Scientist: A lone tryptophan stands out in the site we're looking at, set among greasy strands. The target is the chromophore lyase CpcS/CpeS from Cyanophyceae, an enzyme family that attaches bilin pigments to light-harvesting proteins. The binder is a 63-residue helical miniprotein.

Target sequence: MNAEAFFHQSAGRWRSQRVTHHLAFRQAEAGESAIEVRTLELTDPDVLTVCSLHGVDVAQAAGASRVTWQGTMAWDKEGEKQTGSTVMVLVPEDAAGRQGKLLREMGYMEKTPVVGEFHMDAEDALVLVTEYDSLRTEERLWFPQPGVRVRASTVGYGFGGFTMATFAVEVRDGEPQPAPGPSDSPLLSVLGW

Starting binder: MSELIEDVKEKFTKQMMEIMEKFVENEDLSEEEKEEFYKMAYKIIEWLLEQFEKLLEEKEEEQ

Computed backbone of the complex, before any changes:
Amino acid sequence: MNAEAFFHQSAGRWRSQRVTHHLAFRQAEAGESAIEVRTLELTDPDVLTVCSLHGVDVAQAAGASRVTWQGTMAWDKEGEKQTGSTVMVLVPEDAAGRQGKLLREMGYMEKTPVVGEFHMDAEDALVLVTEYDSLRTEERLWFPQPGVRVRASTVGYGFGGFTMATFAVEVRDGEPQPAPGPSDSPLLSVLGW
Amino acid sequence: MSELIEDVKEKFTKQMMEIMEKFVENEDLSEEEKEEFYKMAYKIIEWLLEQFEKLLEEKEEEQ
Repeated sequence: MNAEAFFHQSAGRWRSQRVTHHLAFRQAEAGESAIEVRTLELTDPDVLTVCSLHGVDVAQAAGASRVTWQGTMAWDKEGEKQTGSTVMVLVPEDAAGRQGKLLREMGYMEKTPVVGEFHMDAEDALVLVTEYDSLRTEERLWFPQPGVRVRASTVGYGFGGFTMATFAVEVRDGEPQPAPGPSDSPLLSVLGW
Repeated sequence: MSELIEDVKEKFTKQMMEIMEKFVENEDLSEEEKEEFYKMAYKIIEWLLEQFEKLLEEKEEEQ
């Protein structure tokens, strides 16, 4: 499986359960999210914008998705929820499309665009890596079966200075729906997927 | 079903233990603190697998 095929298999709606271990504070935080992954055509204005932001010719791209997420646990408090959206673009650097650059609108923990890297590992898991100002985020995603996706991620400073580890299980919850435009609700969270 | 859950458990446990080992090596923790840290890691994996099982059961019932 190459990375573009991984993105296509990710398309759809997902119910996600996760736990974040805040390693330095020795605390765990559980959460759940509704996630939508929508495949974007390379001619989509959002894809063209992300490529232009990173100085990349869209002809070099080989897959793009919009990921939208909404947390449901904060909803128990009236008016609070975690929502967000981002566009990701794959720019392969090998003939097989198994490694290259990952372009995104925004970093999860940064306010500026950050170029990431991707590769498929020997088990056909997708590994995403971003680095910004000494922080390194690594996320490994794989499909134990087509309707089940699992994720493990770390955020930290190099040399094993991890600050967070997140584990998630995701089950497909139906077909993809057209995402609405920018969220109708104020965004109060920068994390959600 | 149980084979799927066991596979995910094995993989998450391996990944969590690798993360914990690197963190513990990077900190100056007492043996008691290390034990509590590993206990929390196992509890996290167990809880997540319980949620995973519930999600799979709900999906099956909808089909």

Colleague: That tryptophan is the target's W142. In the starting model, K11 and F12 on the binder's helix 1 lie against it, while helix 2 covers neighbouring strands. The structures and the binding outcomes we discuss are all computational predictions, not measurements. The start is the current lead until a trial beats it.

Scientist: Trial one is Q15M+L48F+F52M. Could these swaps boost the binder's avidity for the target?

Colleague: No, they likely reduce binding, and by a lot; the start remains the current lead. L48 and F52, on helix 2, sit against target residues Q17, R18, V19, F167 and V169, and V148, V169 and V171, respectively. Q15, on helix 1, only grazes the target. The model can't place the variant reliably, so its new contacts are unreadable. Perhaps the larger ring at 48 crowds a filled spot, but three swaps came together.

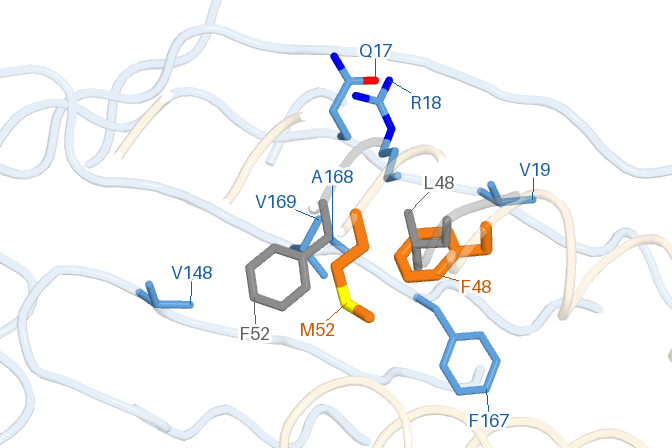
L48F+F52M laid onto the earlier pose, near target residues Q17, V19, V148, F167 and V169; old side chains are gray, new ones orange and the target's blue. Here and below, any dashes link polar atoms that lie close in one sampled model; the text counts only contacts that most of the models share.

Scientist: Next, I19K+E58W on the current lead. Pick the right word for the variant's predicted binding: stronger or weaker?

Colleague: Weaker, by a wide margin, so the lead is unchanged. I19 on helix 1 nestles among the target's T154, F162, A165 and F167, and E58 on helix 2 forms a salt bridge with target R15. No trustworthy placement emerges afterwards. A likely factor is lysine's charge in a mostly greasy pocket, though losing E58's acid could matter too.

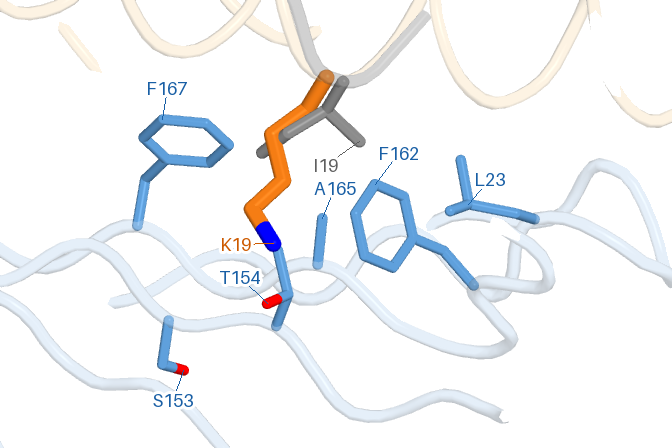
I19K laid onto the earlier pose, with target residues L23, T154, F162, A165 and F167.

Scientist: What's the predicted binding outcome of F12I+L48I+F52Y?

Colleague: A large reduction; the current lead holds. F12 on helix 1 meets W142, V150, F167 and V169 of the target, and L48 and F52 do the work described before. The modelled complex loses its definition, leaving no new contacts to compare. One plausible cause is the loss of F12's aromatic ring beside W142 and F167, but the swaps at 48 and 52 are equally under suspicion.

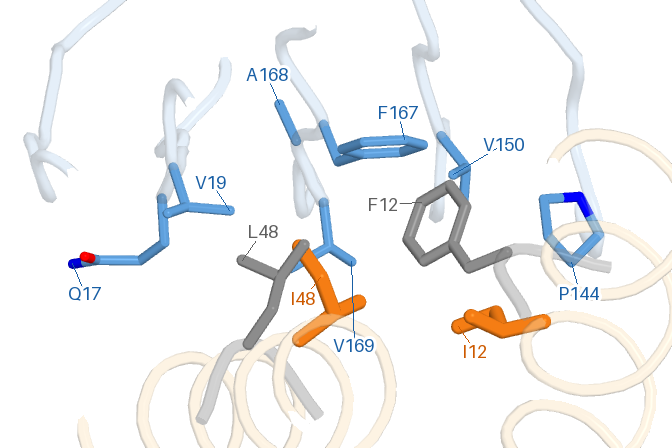
L48I+F12I, with target residues Q17, V19, P144, V150, F167 and V169.

Scientist: And F23I+L48I+L56Q? What's the effect on binding to the target?

Colleague: Negative, strongly so by prediction, and the lead stays put. F23 on helix 1 rests against the target's L23, while L56 on helix 2 lightly meets V148 and V171. With the pose unresolved, nobody can say what replaces those contacts. Glutamine's polarity fits poorly beside two valines, which may contribute. L48I appears again, still not on its own.

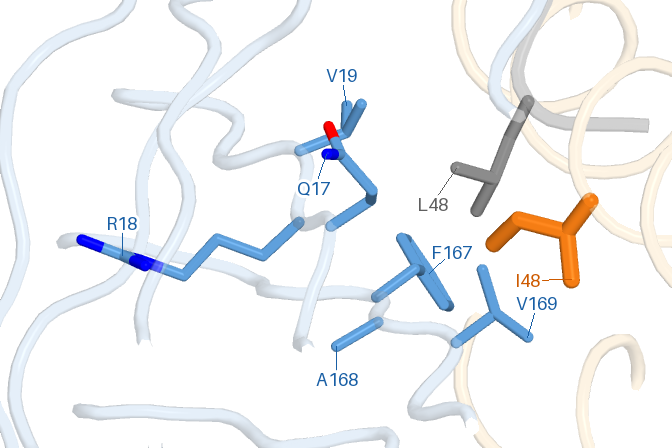
L48I, with target residues Q17, R18, V19, F167, A168 and V169.

Scientist: Which direction does the predicted affinity for the target move with K22E+F23Y+M40D?

Colleague: Nowhere; it stays about level, and the current lead is kept. On helix 1, K22 leaves target F162 and E22 finds no steady partner, while Y23 trades the target's L23 for F162. On helix 2, D40 still touches H21, drops Q27 and gains a salt bridge with R26. E36 also pairs with R26 as E33 lets go, and I19 loses A165. The gains and losses probably offset each other.

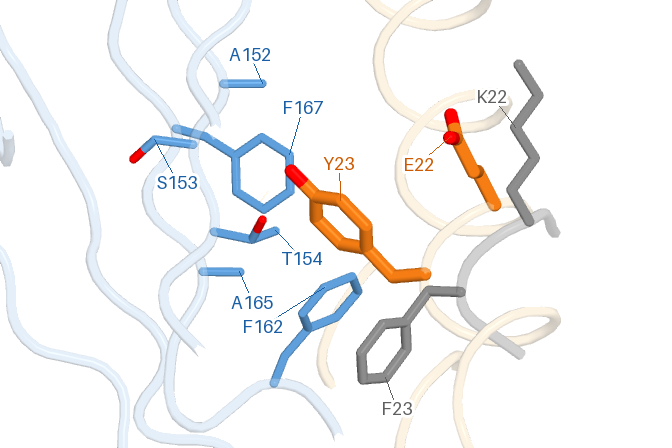
F23Y+K22E, with the old binder laid onto the new pose, near target residues T154, F162, A165 and F167.

Scientist: Imagine a version that differs from the current lead only by I19W+F23M+N26L. How would its affinity compare?

Colleague: Much lower than the reference, by prediction; the lead is unchanged. I19 and F23 hold the helix 1 contacts already described, and N26, near that helix's end, just brushes target G161. The variant's arrangement is too uncertain to read. Tryptophan may be too bulky for the space isoleucine fills, though the other two swaps can't be cleared.

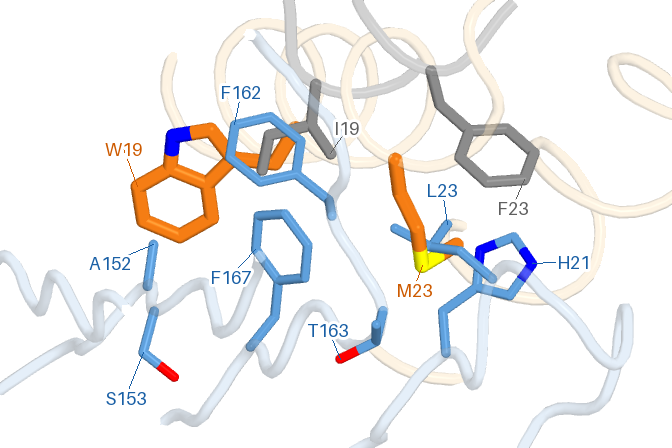
I19W+F23M laid onto the earlier pose, with target residues H21, L23, F162 and F167.

Scientist: Now I19V+A41S+K59R. Could that boost the binder's avidity for the target?

Colleague: Yes, it likely boosts binding, and this variant becomes the current lead. V19 keeps T154 and F162 but gives up A165 and F167. S41, on helix 2, now grazes H21. Near the end of that helix, K59 had touched V171 and hydrogen-bonded to the backbone of R172; R59 keeps V171 and hydrogen-bonds to the backbone of G147 instead. Elsewhere, Q15 reaches A152, N26 hydrogen-bonds to the backbone of G160, and M20 loses the target's L23. Those new polar links may help, but the credit can't be divided.

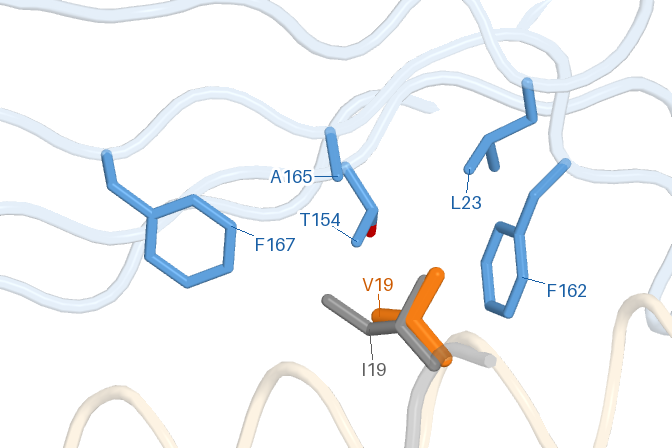
I19V, with target residues L23, T154, F162, A165 and F167.

Scientist: On that new lead, L48I+R59K. Pick the word for predicted binding: stronger or weaker?

Colleague: Weaker, and far so; the lead with V19, S41 and R59 stands. L48 still covers Q17, R18, V19, F167 and V169, now with A168, and R59 has its G147 and V171 contacts. The new pose isn't dependable. Since the start carried K59 and still gave a usable model, suspicion leans towards L48I. Isoleucine is just as greasy, so its different shape may be the problem.

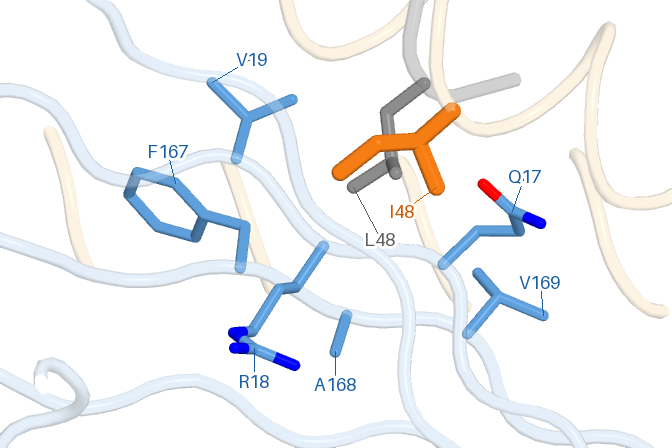
L48I, with target residues Q17, R18, V19, F167, A168 and V169.

Scientist: What's the predicted binding outcome of F23L+L29F+E62D?

Colleague: A reduction, though not a collapse, so the current lead remains. The binder's F23 touches L23 and A24 of the target; its leucine replacement meets T154 instead. In the loop, F29 loses L29's faint touch on R26. At the end of helix 2, D62 loses E62's salt bridge with R15, perhaps because aspartate is shorter. The whole pose shifts: L4 leaves P144 and Q145, V8 swaps V150 for Q145, and M20 gains F167.

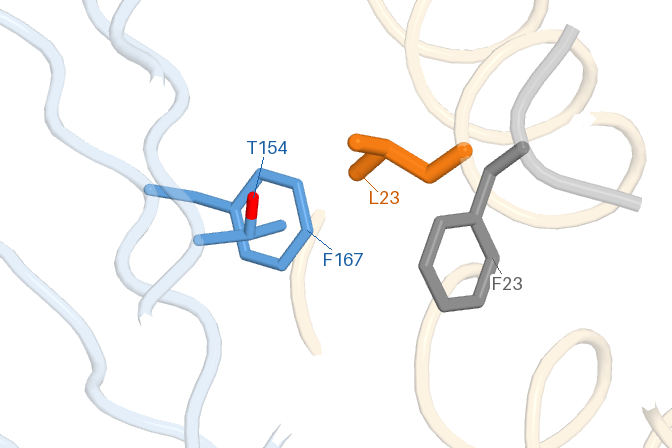
F23L, with the old binder laid onto the new pose, near target residues T154 and F167.

Scientist: V19A+F52M+L55V, then. What's the effect on binding to the target?

Colleague: Negative, with a large predicted drop; the lead is kept. V19 touches T154 and F162, F52 covers V148, V169 and V171, and L55, about one turn further along helix 2, meets Q17 and V171. The model gives no reliable replacement contacts. Alanine and valine are smaller than what they replace, so lost greasy surface is a fair guess, shared among the three swaps.

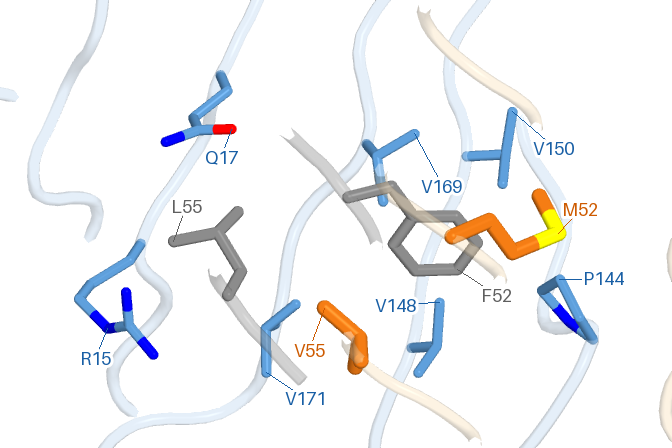
F52M+L55V, with target residues Q17, V148, V150, V169 and V171.

Scientist: Which direction does the predicted affinity move with F37W+I44V+F52H?

Colleague: Downward, steeply, and the current lead survives. All three sit on helix 2: F37 against the target's H21 and L23, I44 against V19, H21 and A28, and F52 against its three valines. The variant doesn't settle into a believable pose. Histidine is more polar than phenylalanine, a poor match for valines, but F37W and I44V may also contribute.

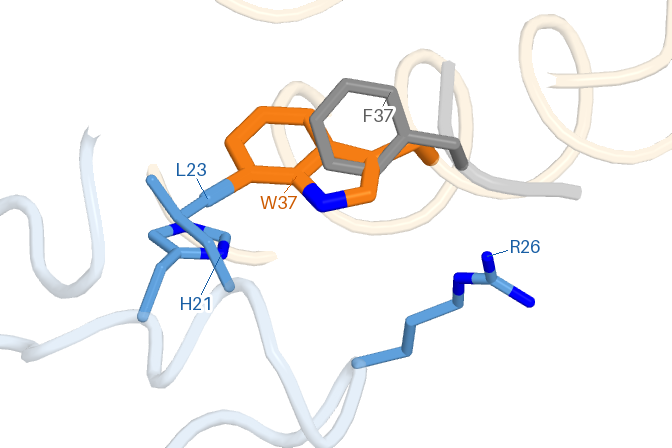
F37W, with target residues H21, L23 and R26.

Scientist: Imagine the current lead changed only by L4Y+M16Q+F52D. How would its affinity compare?

Colleague: Far lower than the reference, the predictions say, so nothing carries forward. L4, at the start of helix 1, touches P144 and Q145; M16 sits on F167; F52 faces V148, V169 and V171. Their replacements can't be located with confidence. A negative charge among those valines is the likeliest trouble, though it wasn't tested alone.

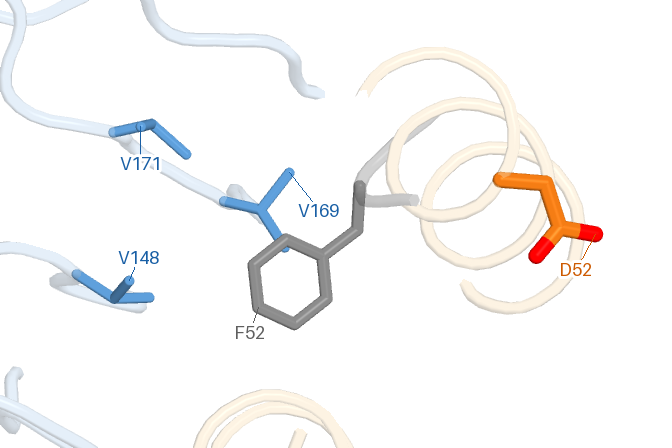
F52D laid onto the earlier pose, with target residues V148, V169 and V171.

Scientist: Could F12Y+E33L boost the binder's avidity for the target?

Colleague: No, it likely cuts binding severely; the lead stays as it was. F12 is surrounded by W142, V150, A152, F167 and V169, and E33, early in helix 2, holds a salt bridge with target R26. Neither new side chain has a trustworthy position. Tyrosine adds a polar hydroxyl to a largely greasy setting, which may hurt, but E33L also removes a charge partner.

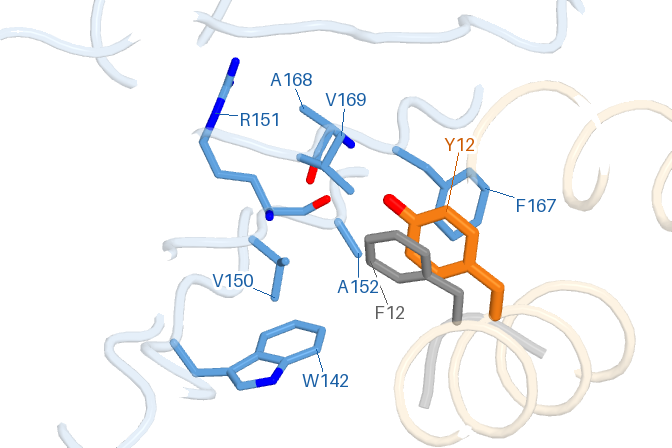
F12Y laid onto the earlier pose, with target residues W142, V150, A152, F167 and V169.

Scientist: M16E+Q51M+F52W: is predicted binding stronger or weaker?

Colleague: Weaker, again by a large margin, and the current lead doesn't change. M16 lies on F167, Q51 on Q17, and F52 on V148, V169 and V171. What the new residues touch is left undetermined. Glutamate puts a charge beside F167, a plausible penalty, while tryptophan may be too large at 52. The trial can't separate them.

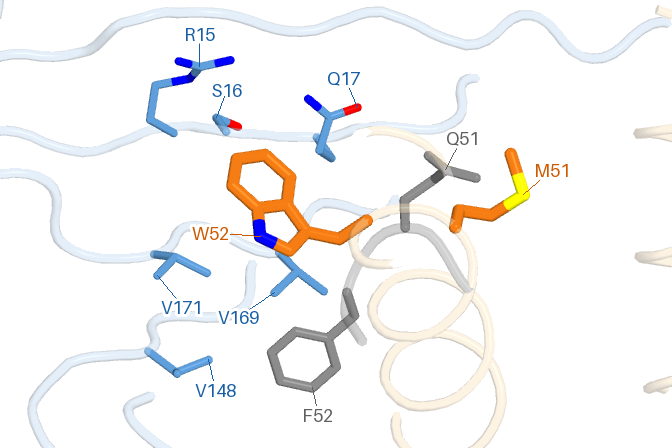
F52W+Q51M, with target residues R15, Q17, V148, V169 and V171.

Scientist: What's the predicted binding outcome of L4V+R59Y?

Colleague: An improvement, and it becomes the current lead. V4 keeps P144 but loses Q145. Y59 gives up R59's hydrogen bond to the backbone of G147, yet lies against G147, V171 and R172. Q15 also loses A152. Tyrosine's broad aromatic face may repay the lost hydrogen bond, though L4V came with it.

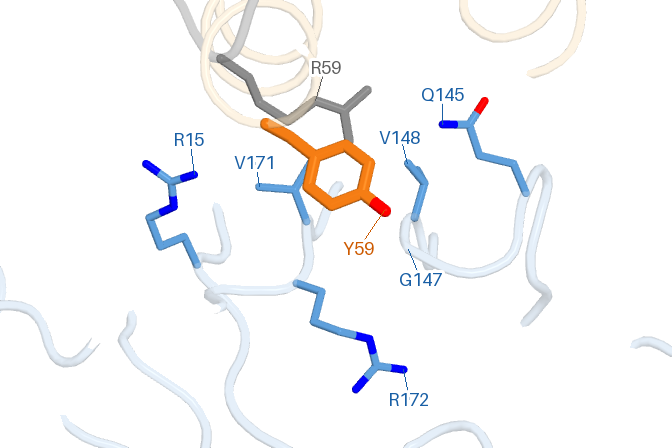
R59Y, with target residues R15, Q145, G147, V148, V171 and R172.

Scientist: On that lead, Q15T+E18Y+L29M. What's the effect on binding?

Colleague: Positive, by prediction, and this variant takes over as the current lead. T15 keeps Q15's contact with F167, and M29 still just grazes R26. The clearest local change is on helix 1: E18 had no steady partner, while Y18 lies against F162, a plausible aromatic match. V4 regains Q145, D7 hydrogen-bonds to W142, and M16 adds H21. Against that, N26 loses its hydrogen bond to G160's backbone, E33 its salt bridge with R26, and M40 its contact with A28.

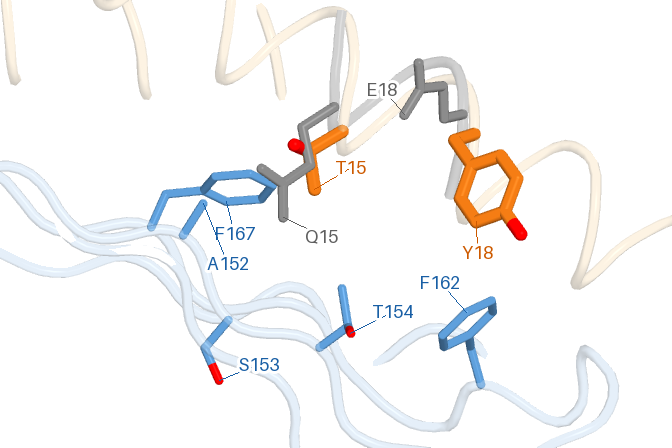
Q15T+E18Y, with target residues A152, T154, F162 and F167.

Scientist: So which design finishes best overall?

Colleague: This one. It is predicted to bind far better than the start, and its interface is modelled with confidence. It carries L4V, Q15T, E18Y, I19V, L29M, A41S and K59Y.

Final binder: MSEVIEDVKEKFTKTMMYVMEKFVENEDMSEEEKEEFYKMSYKIIEWLLEQFEKLLEEYEEEQ

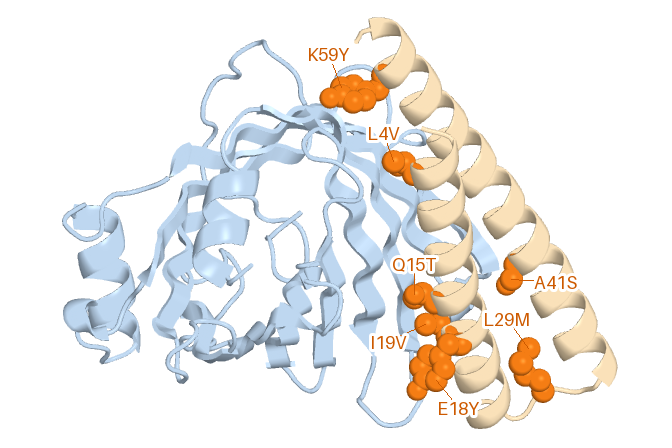
The whole final complex, with the target pale blue, the binder pale orange and the side chains that differ from the start shown as orange spheres.

Scientist: What does this target want from a binder, then?

Colleague: The predictions favor two greasy helix faces. On helix 1, keep phenylalanine at 12, against W142, V150 and F167; both isoleucine and tyrosine appear only in much weaker combinations. Valine suits 19, near T154 and F162, whereas lysine, tryptophan and alanine all accompany large losses. Methionine at 16 looks safer than glutamine or glutamate.

On helix 2, keep leucine at 48 and phenylalanine at 52, facing the strands around V19, F167 and V169. Every replacement tried at either position came with a steep predicted drop, though never in isolation. Position 23 is less clear: tyrosine sat in a level combination, leucine in a weaker one, and isoleucine and methionine in much weaker ones.

Around the edge, aromatics look useful: tyrosine at 18 beside F162 and at 59 beside G147 and V171. Acids suit the rim where they can meet R15, as E62 does, but the E33 pairing with R26 seems dispensable, since the final design lacks it. Above all, avoid putting charge into the greasy centre, and avoid assuming that one greasy side chain can stand in for another.